Student: The target is a NIPSNAP domain-containing protein from Paenibacillus.

Target sequence: MCKVFVEYTIDQENRLTYLYYMQKIIKQTGLELFEGTDQPGLFIEIWSDVNYTDYESMKIERLNPIKGSVWESFEDMILGGLSKLHIWHFSNPHTE

Starting antibody Fv: VH: QVQLQQPGAELVMPGASVKLSCKASGYTFTDYYMHWVKQRPGEGLEWIGEIDPDNGLTNDNQKFKGKATLTVDKSSSTAYMQLSSLTSEDSAVYYCARERLWLGFPVYLDYWGQGTSVTVSS VL: DIQMTQSPSSLSASLGGKVTITCKASQDIRKRLAWYQHKPGKGPRLLIHYASHLQPGIPSRFSGSGSGRDYSFSISNLEPVDIATYYCLQNTGVGTFGAGTKLELK

This is the structural model for those sequences.
């Protein structure tokens, strides 16, 4: 089982707009979204069952969104811009 | 089960208008963009436009500006396309289709209606 | 607008054979490409999305590949049910279909 984690901080003035966008995306994709309990504005997206090749495509889109993409506005909403968006691919640890 | 129901046929007179319907079921209507596609007899598929059922905003092919008007009725989960000032060039099959995001990419139309055949005759 | 050049416009092939259809975009569409099967009197059927991902329920004899501007679609082990017109669609904001490829049996 593989997961993709995406981490960034949302500027507080954009929080409500960001959450509105994310609710629409969550309903269509089923991603899980969390906010830091002790770090308000820090968000983690969790995407399940994403293989490494698809993760590579996601990384390119999230860091360099195509014009008109749902992700294009994130440059303006993320504190420090897309250069502060971090994305990782994780798989189950080897058990044997 | 996702379904998009369209009436099978419409016979209309030149110069008139027709309002085509696309009734959605099996999913939350306001969560997905709806698209409309035209196919003239013996020709390929041509994109007309899309509508966000949540807010009614559209993105239309400029070729169809003034010809096609897209609307929705949230309460009945129905999308509409009105075609105005009908001519023989408007005789075609018209499809509705649902857009789906995959990993946040708006890359495909995953469910289609069976199409409404519009015939413009004198 | 992004132009999609689909080739060939028609194909004639034998049962059990393999065919390949191509679509070339006028600019990089970063795999935002889908393949559809269309039979007369029915709505189009989504086969492949994001260039290479098979839609659930579609047989594995259908495949897609490509990146950038250049995309391919193949059907192996052709069956009579595969007689149809096939279209690519790019969607990077304003959707554009390829002109279609009509598949016939010899």
């Amino acid at each position: 089982m593989c997961k993709v984690f995406v981490e960034y901080t949302i500027d507080q003035e954009n929080r409500l707009t960001y959450l509105y966008y994310m609710q629409k995306i969550i309903k269509q994709t089923g991603l899980e979204l969390f906010e830091g309990t002790d770090q308000p504005g820090l968000f983690i997206e969790i995407w399940s069952d994403v293989n490494y090749t698809d993760y590579e495509s996601m990384k390119i889109e999230r860091l360099n969104p195509i014009k008109g993409s749902v992700w294009e506005s994130f440059e303006d909403m993320i504190l420090g811009g897309l250069s502060k968006l971090h994305i990782w691919h994780f798989s189950n640890p080897h058990t044997e | 089960q996702v379904q998009l129901q369209q009436p099978g046929a419409e016979l209309v007179m030149p110069g008139a208008s027709v309002k085509l319907s696309c009734k959605a079921s099996g999913y939350t209507f306001t969560d997905y963009y709806m698209h409309w596609v035209k196919q003239r007899p013996g020709e390929g598929l041509e994109w007309i436009g899309e509508i966000d059922p949540d807010n009614g905003l559209t993105n239309d092919n400029q070729k169809f500006k003034g010809k096609a008007t897209l609307t929705v009725d949230k309460s009945s989960s129905t999308a509409y396309m009105q075609l105005s000032s009908l001519t023989s060039e408007d005789s075609a099959v018209y499809y509705c289709a649902r857009e789906r995001l995959w990993l946040g990419f708006p890359v495909y139309l995953d469910y289609w209606g069976q199409g409404t055949s519009v015939t413009v005759s004198s | 607008d992004i132009q999609m050049t689909q080739s060939p416009s028609s194909l004639s092939a034998s049962l059990g054979g393999k065919v390949t259809i191509t679509c070339k975009a006028s600019q990089d569409i970063r795999k935002r490409l889908a393949w559809y099967q269309h039979k007369p009197g029915k709505g189009p059927r989504l086969l492949i999305h994001y260039a290479s991902h098979l839609q659930p329920g579609i047989p594995s004899r259908f495949s897609g590949s490509g990146s950038g501007r250049d995309y391919s679609f193949s059907i192996s082990n052709l069956e009579p049910v595969d007689i149809a017109t096939y279209y690519c669609l790019q969607n990077t904001g304003v959707g554009t279909f390829g002109a279609g490829t009509k598949l016939e049996l010899k």

Every structure and binding effect discussed here is computed rather than measured.

Numbering sequentially along each chain, the first design combines Arg100→Lys and Phe105→Leu on the heavy chain (HC) with Val94→Gln on the light chain (LC). What happens?

Tutor: Together they are predicted to boost binding, and this design becomes the incumbent, the best so far and the base for further mutation. In CDR-H3, HC Arg100 only grazes target Gln28, whereas lysine hydrogen-bonds to its backbone. HC Phe105 rests against target Met58 and Glu61, and leucine keeps the Glu61 contact. LC position 94 has no lasting contact either way. The new hydrogen bond may help, but no single mutation can take the credit.

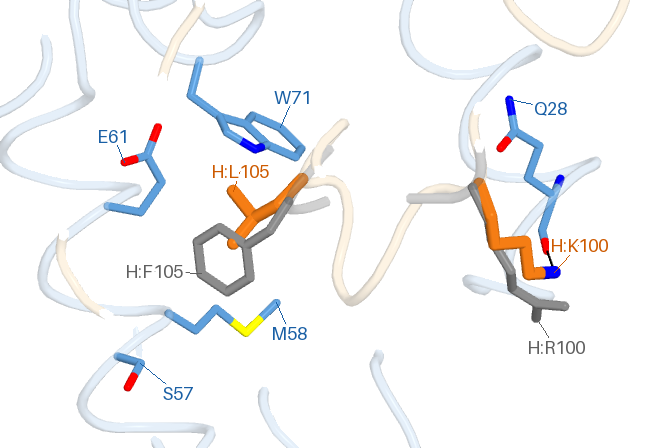
HC Arg100→Lys and Phe105→Leu near target Gln28, Met58 and Glu61, with old side chains gray, new ones orange and target residues blue. Only one of the repeated predictions is pictured each time, with dashes for its possible hydrogen bonds; some don't hold up in repeat predictions, and the text doesn't count them.

Student: What about HC Gly104→Ile with LC Arg30→Tyr and LC Tyr50→His?

Tutor: That combination is predicted to diminish binding sharply, so the incumbent stays. There, HC Gly104 makes a backbone hydrogen bond to target Trp71. LC Arg30, in CDR-L1, forms a salt bridge with target Glu61, hydrogen-bonds to the Asn64 backbone and lies against Ile60 and Ile66. LC Tyr50, in CDR-L2, touches and hydrogen-bonds to target Ser57. The mutant cannot be placed reliably on the target, so which change does the harm is unclear.

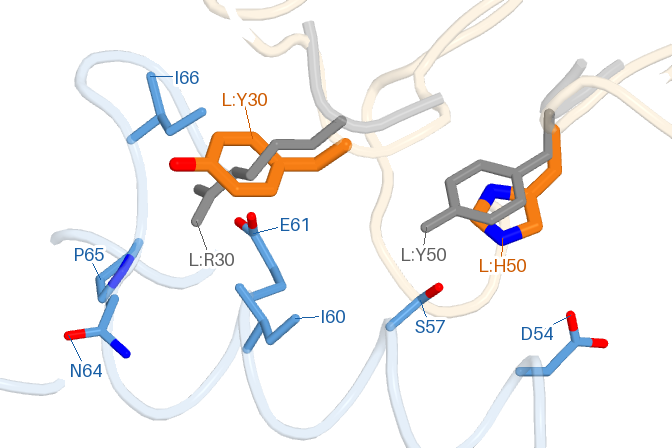
LC Arg30→Tyr and Tyr50→His near target Ser57, Glu61, Asn64 and Ile66.

Student: How does HC Glu99→Arg fare alone?

Tutor: It is predicted to diminish binding greatly and is dropped. The glutamate, at the start of CDR-H3, only brushes target Gln28, and the arginine design has no trustworthy pose. So faint a contact does not explain the result, though a longer, positive side chain might disturb the base of the loop.

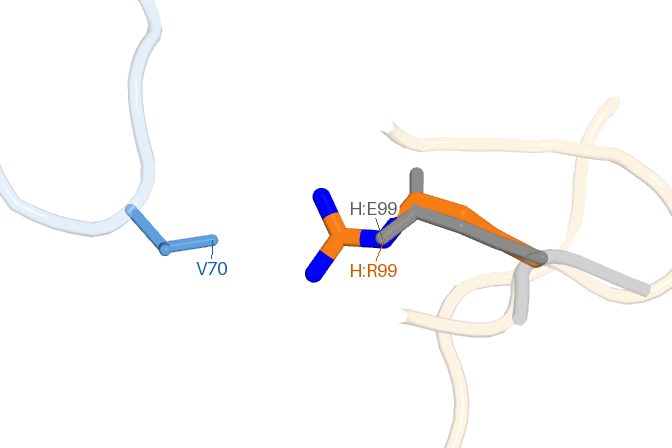
HC Glu99→Arg with target Val70.

Student: And HC Leu105→Lys?

Tutor: This is also predicted to diminish binding by a wide margin, so leucine stays. It lies against target Glu61, and one might expect lysine to pair with that acid, but no dependable complex emerges. Since both phenylalanine and leucine are accommodated here, I infer that the position suits a nonpolar side chain better than a charge.

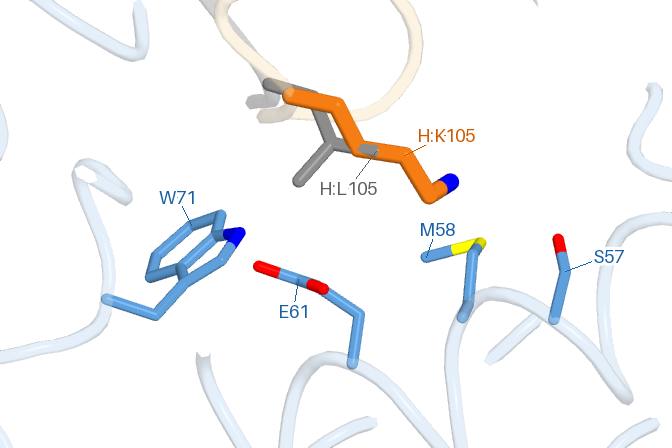
HC Leu105→Lys among target Ser57, Met58, Glu61 and Trp71.

Student: What does HC Gly104→Val do?

Tutor: Valine is predicted to diminish binding severely and is not kept. Glycine provides the backbone hydrogen bond to target Trp71, while the valine design's placement is uncertain. With no side chain, glycine fits tight spaces and adopts backbone angles that a branched residue resists. Either property could matter here.

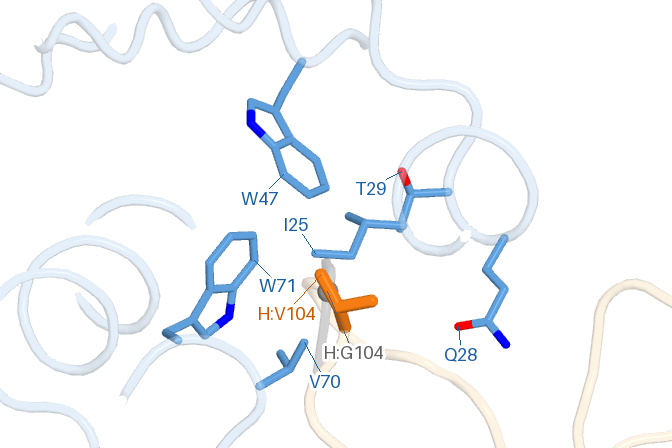
HC Gly104→Val near target Thr29, Trp47, Val70 and Trp71.

Student: What comes of HC Pro106→Ile?

Tutor: It is predicted to boost binding substantially, giving a new incumbent. Neither residue makes a steady contact with the target, but their CDR-H3 neighbours gain some: HC Leu101 now reaches target Thr29 and Val70, and HC Leu103 meets target Asp54. LC Arg32 loses its contact with target Ile66. Proline restricts the backbone, so replacing it plausibly lets the loop seat its leucines better.

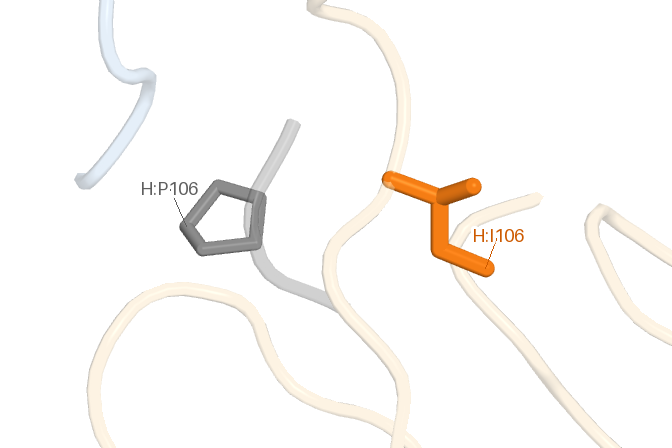
HC Pro106→Ile, with the old binder laid onto the new pose and no target residue close enough to draw.

Student: Suppose HC Gly104→Asp comes with LC Ile29→Leu and LC Arg30→Thr.

Tutor: The trio is predicted to diminish binding heavily, and the incumbent stands. LC Ile29 merely skims target Ile66, but HC Gly104 bonds to target Trp71, and LC Arg30 engages target Glu61, Asn64 and Ile66. There is no reliable mutant structure to compare. Threonine cannot form a salt bridge, and aspartate may crowd the glycine's site, but their effects cannot be separated.

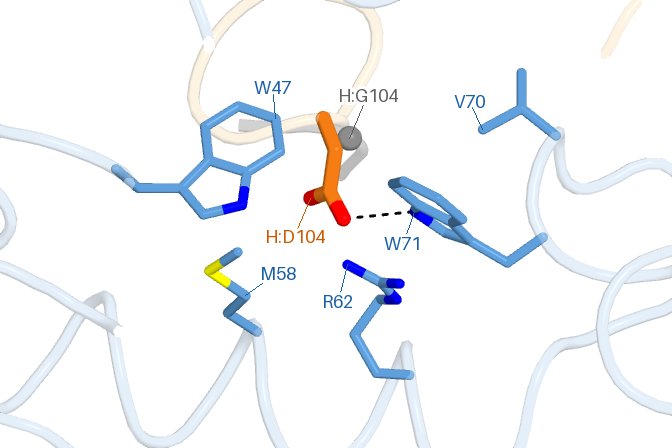
HC Gly104→Asp near target Trp47, Met58, Arg62 and Trp71.

Student: In CDR-H1, how does HC Asp31→Gln turn out?

Tutor: The prediction is that it diminishes binding markedly, so aspartate remains. Both side chains lie against target Lys27, but only aspartate forms a salt bridge with it. Elsewhere, HC Leu101, Leu103 and Leu105 lose target Val70, Trp47 and Ser57, respectively. HC Leu105 gains target Arg62 and Trp71, and LC Arg32 regains target Ile66. The missing charge pair is a likely cause, perhaps along with the shifted packing.

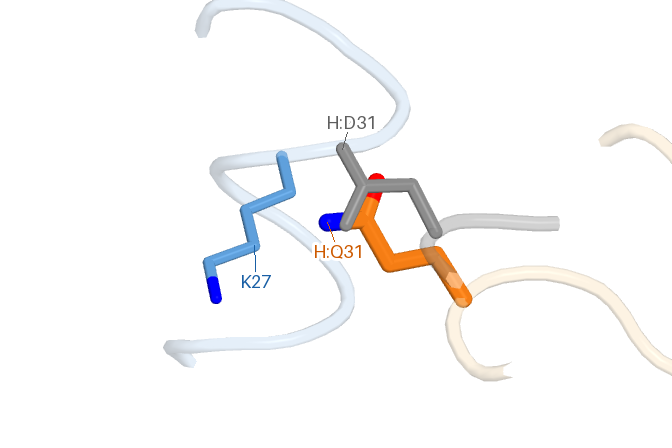
HC Asp31→Gln beside target Lys27.

Student: And LC Gly93→Tyr, in CDR-L3?

Tutor: Predicted binding is essentially unchanged, and the incumbent keeps its glycine. That residue has no stable contact, and tyrosine only grazes target Gly68, while the salt bridge between HC Asp31 and target Lys27 disappears. There seems to be room for a ring but little for it to grip. The result also suggests that this salt bridge is not the whole explanation for HC Asp31→Gln.

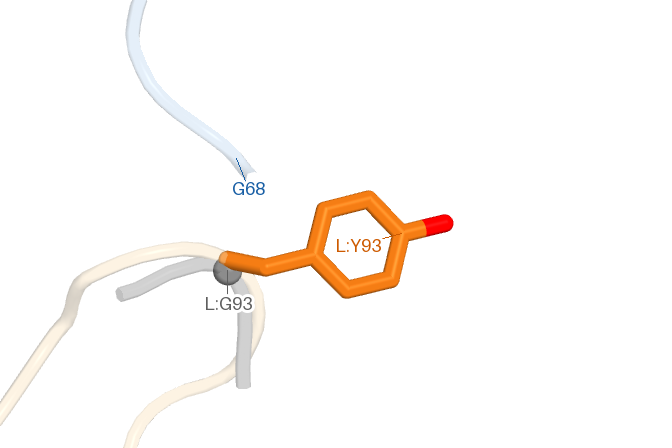
LC Gly93→Tyr beside target Gly68.

Student: What is the effect of HC Tyr33→Asn?

Tutor: It is predicted to diminish binding strongly and is set aside. Neither residue at this CDR-H1 position holds a steady target contact in this comparison, so the contacts offer no explanation. The aromatic ring may support the neighbouring loops, but that is conjecture.

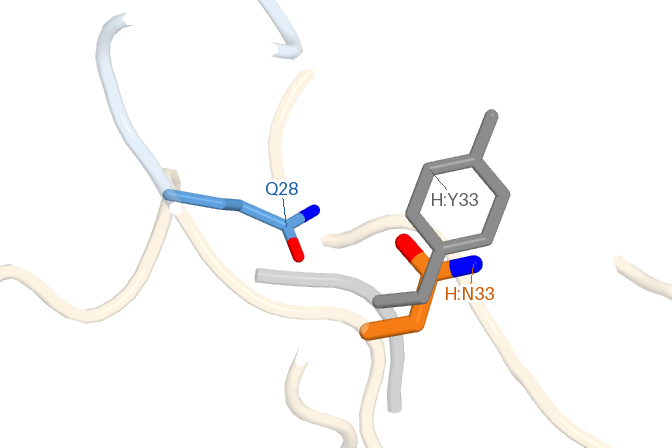
HC Tyr33→Asn with target Gln28.

Student: How about HC Glu99→Ala?

Tutor: Alanine is predicted to boost binding and joins the incumbent. The glutamate's faint touch on target Gln28 goes and nothing replaces it, so direct contacts do not account for the gain. Given the arginine result, the base of this loop may prefer a small, neutral residue to a long one of either charge.

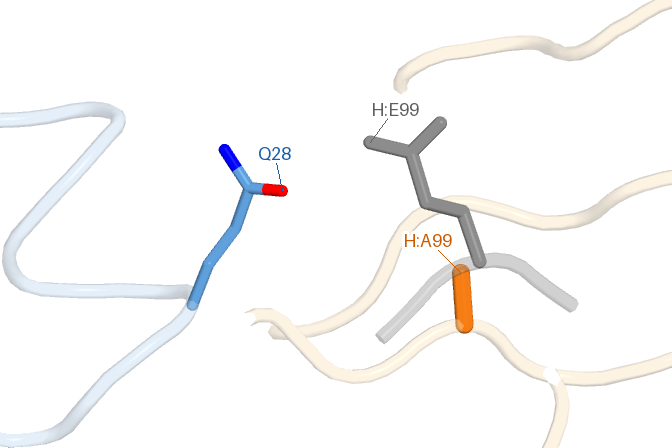
HC Glu99→Ala with target Gln28.

Student: Further along CDR-H3, what does HC Val107→Ala give?

Tutor: This too is predicted to boost binding, and it is carried forward. Neither valine nor alanine engages the target steadily, so any explanation is indirect. Less bulk may let the loop settle more easily into its bound shape.

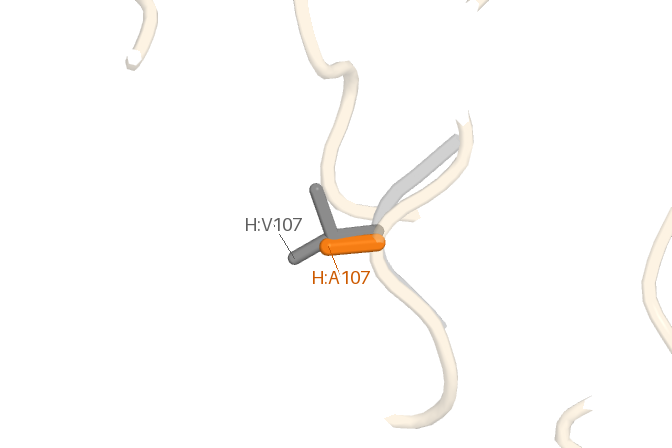
HC Val107→Ala, with no target residue close enough to draw.

Student: What if HC Leu103→Ile, LC Arg30→His and LC Tyr50→Leu are combined?

Tutor: They are predicted to diminish binding drastically, and none is kept. In the incumbent, HC Leu103 nestles among target Trp47, Val50, Asp54 and Met58, LC Arg30 holds target Glu61, Asn64 and Ile66, and LC Tyr50 bonds to target Ser57. The mutant yields no credible pose. Isoleucine branches differently, histidine is shorter and mostly neutral, and leucine lacks a hydroxyl, so any of them could contribute.

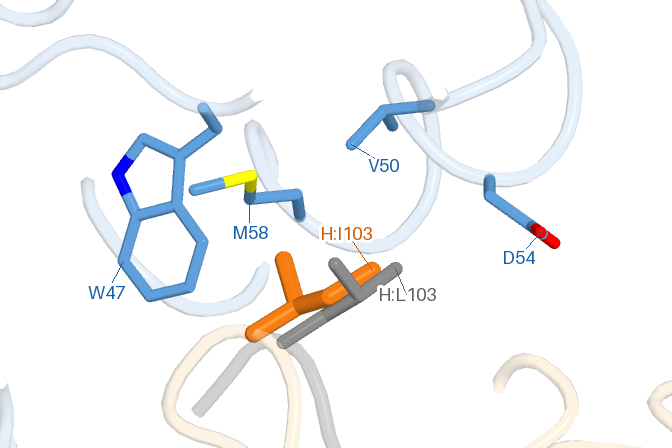
HC Leu103→Ile among target Trp47, Val50, Asp54 and Met58.

Student: Where does HC Leu101→Arg lead?

Tutor: Binding is predicted to diminish steeply, leaving the incumbent in place. Leucine sits against target Gln28, Thr29 and Val70, whereas the arginine design cannot be positioned with confidence. That patch probably suits a compact nonpolar group, since burying a charge without a partner is costly.

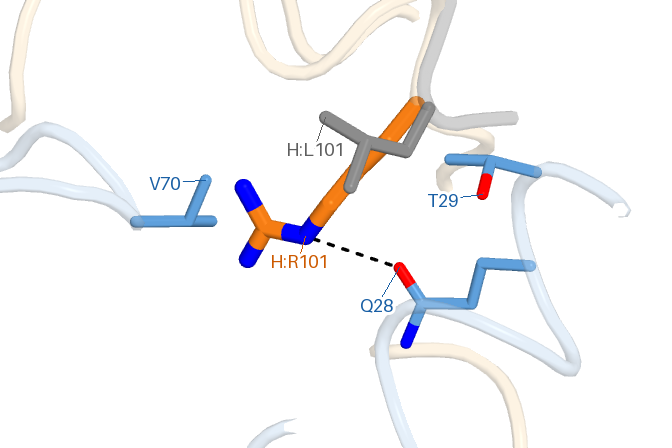
HC Leu101→Arg near target Gln28, Thr29 and Val70.

Student: In CDR-H2, what happens with HC Asp54→Gln?

Tutor: It is predicted to diminish binding greatly, so it is not adopted. The aspartate's salt bridge with target Lys24 becomes a hydrogen bond. HC Asp31, Tyr32 and Leu101 gain interactions with target Gln28, but HC Tyr33 loses the contact it has by now with that residue, and HC Leu101 leaves target Thr29 and Val70. A neutral hydrogen bond appears to be a poor substitute for the charge pair.

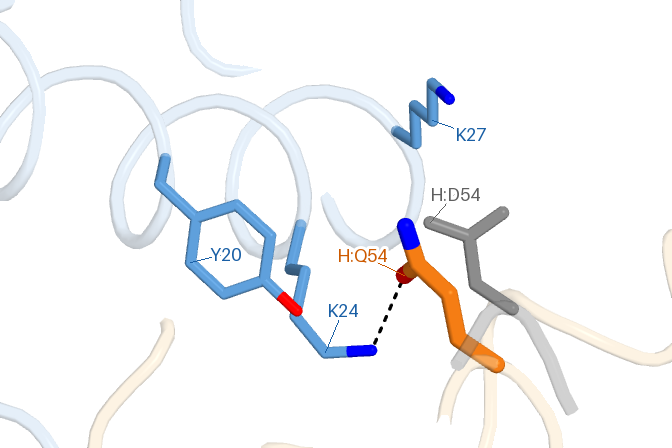
HC Asp54→Gln near target Tyr20, Lys24 and Lys27.

Student: And HC Asp54→Asn?

Tutor: Asparagine is likewise predicted to diminish binding sharply, and aspartate stays. The salt bridge gives way to glancing contact with target Tyr20 and Lys24. The same HC Tyr33 and Leu101 contacts are lost, although HC Leu105 gains target Trp71 and LC Tyr50 hydrogen-bonds to target Glu61. Asparagine is nearly the size of aspartate, so the two amides together point to the negative charge as what matters.

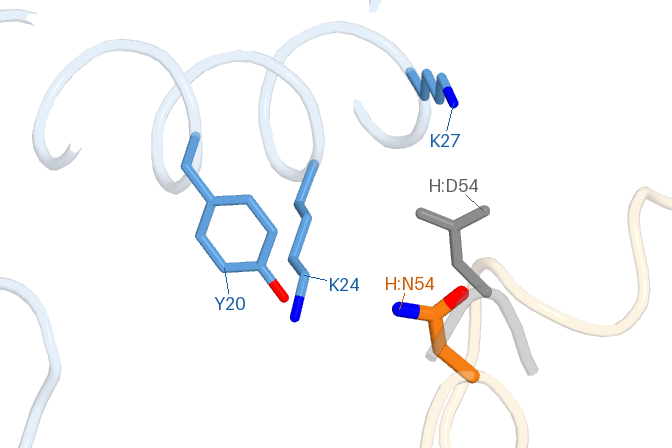
HC Asp54→Asn near target Tyr20, Lys24 and Lys27.

Student: Which design is best overall?

Tutor: It is the incumbent carrying HC Glu99→Ala, Arg100→Lys, Phe105→Leu, Pro106→Ile and Val107→Ala, plus LC Val94→Gln. Together these are predicted to boost binding far above the start, and the interface is modelled with confidence.

Final design: VH: QVQLQQPGAELVMPGASVKLSCKASGYTFTDYYMHWVKQRPGEGLEWIGEIDPDNGLTNDNQKFKGKATLTVDKSSSTAYMQLSSLTSEDSAVYYCARAKLWLGLIAYLDYWGQGTSVTVSS VL: DIQMTQSPSSLSASLGGKVTITCKASQDIRKRLAWYQHKPGKGPRLLIHYASHLQPGIPSRFSGSGSGRDYSFSISNLEPVDIATYYCLQNTGQGTFGAGTKLELK

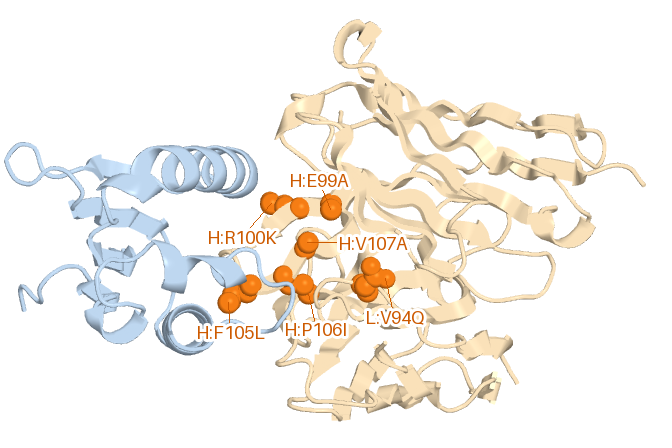
The whole final complex, with the target pale blue, the binder pale orange and side chains that differ from the start as orange spheres.

Student: So what does this target want from a binder?

Tutor: The predictions favor a largely nonpolar CDR-H3. HC Leu101 covers target Gln28, Thr29 and Val70, HC Trp102 rests on target Asp54, HC Leu103 fits against target Trp47, Val50 and Met58, and HC Leu105 lies along target Ser57, Met58 and Glu61. Glycine is favored at HC 104, with its backbone bond to target Trp71. Around these, isoleucine at HC 106 and alanine at HC 99 and 107 help without steady contacts, possibly by shaping the loop.

They also favor matched charges on either side: HC Asp52 and Asp54 pair with target Lys24, and LC Arg30 and Arg32 with target Glu61. HC Asp31 beside target Lys27 and HC Tyr33 against target Gln28 are worth keeping. So, probably, is LC Tyr50 at target Ser57, although it and LC Arg30 change only alongside other mutations, and HC Asp52, HC Trp102 and LC Arg32 are never varied.

The predictions argue against neutral amides at HC 31 or 54, asparagine at HC 33, a bulkier residue at HC 104, and positive charges at HC 99, 101 or 105.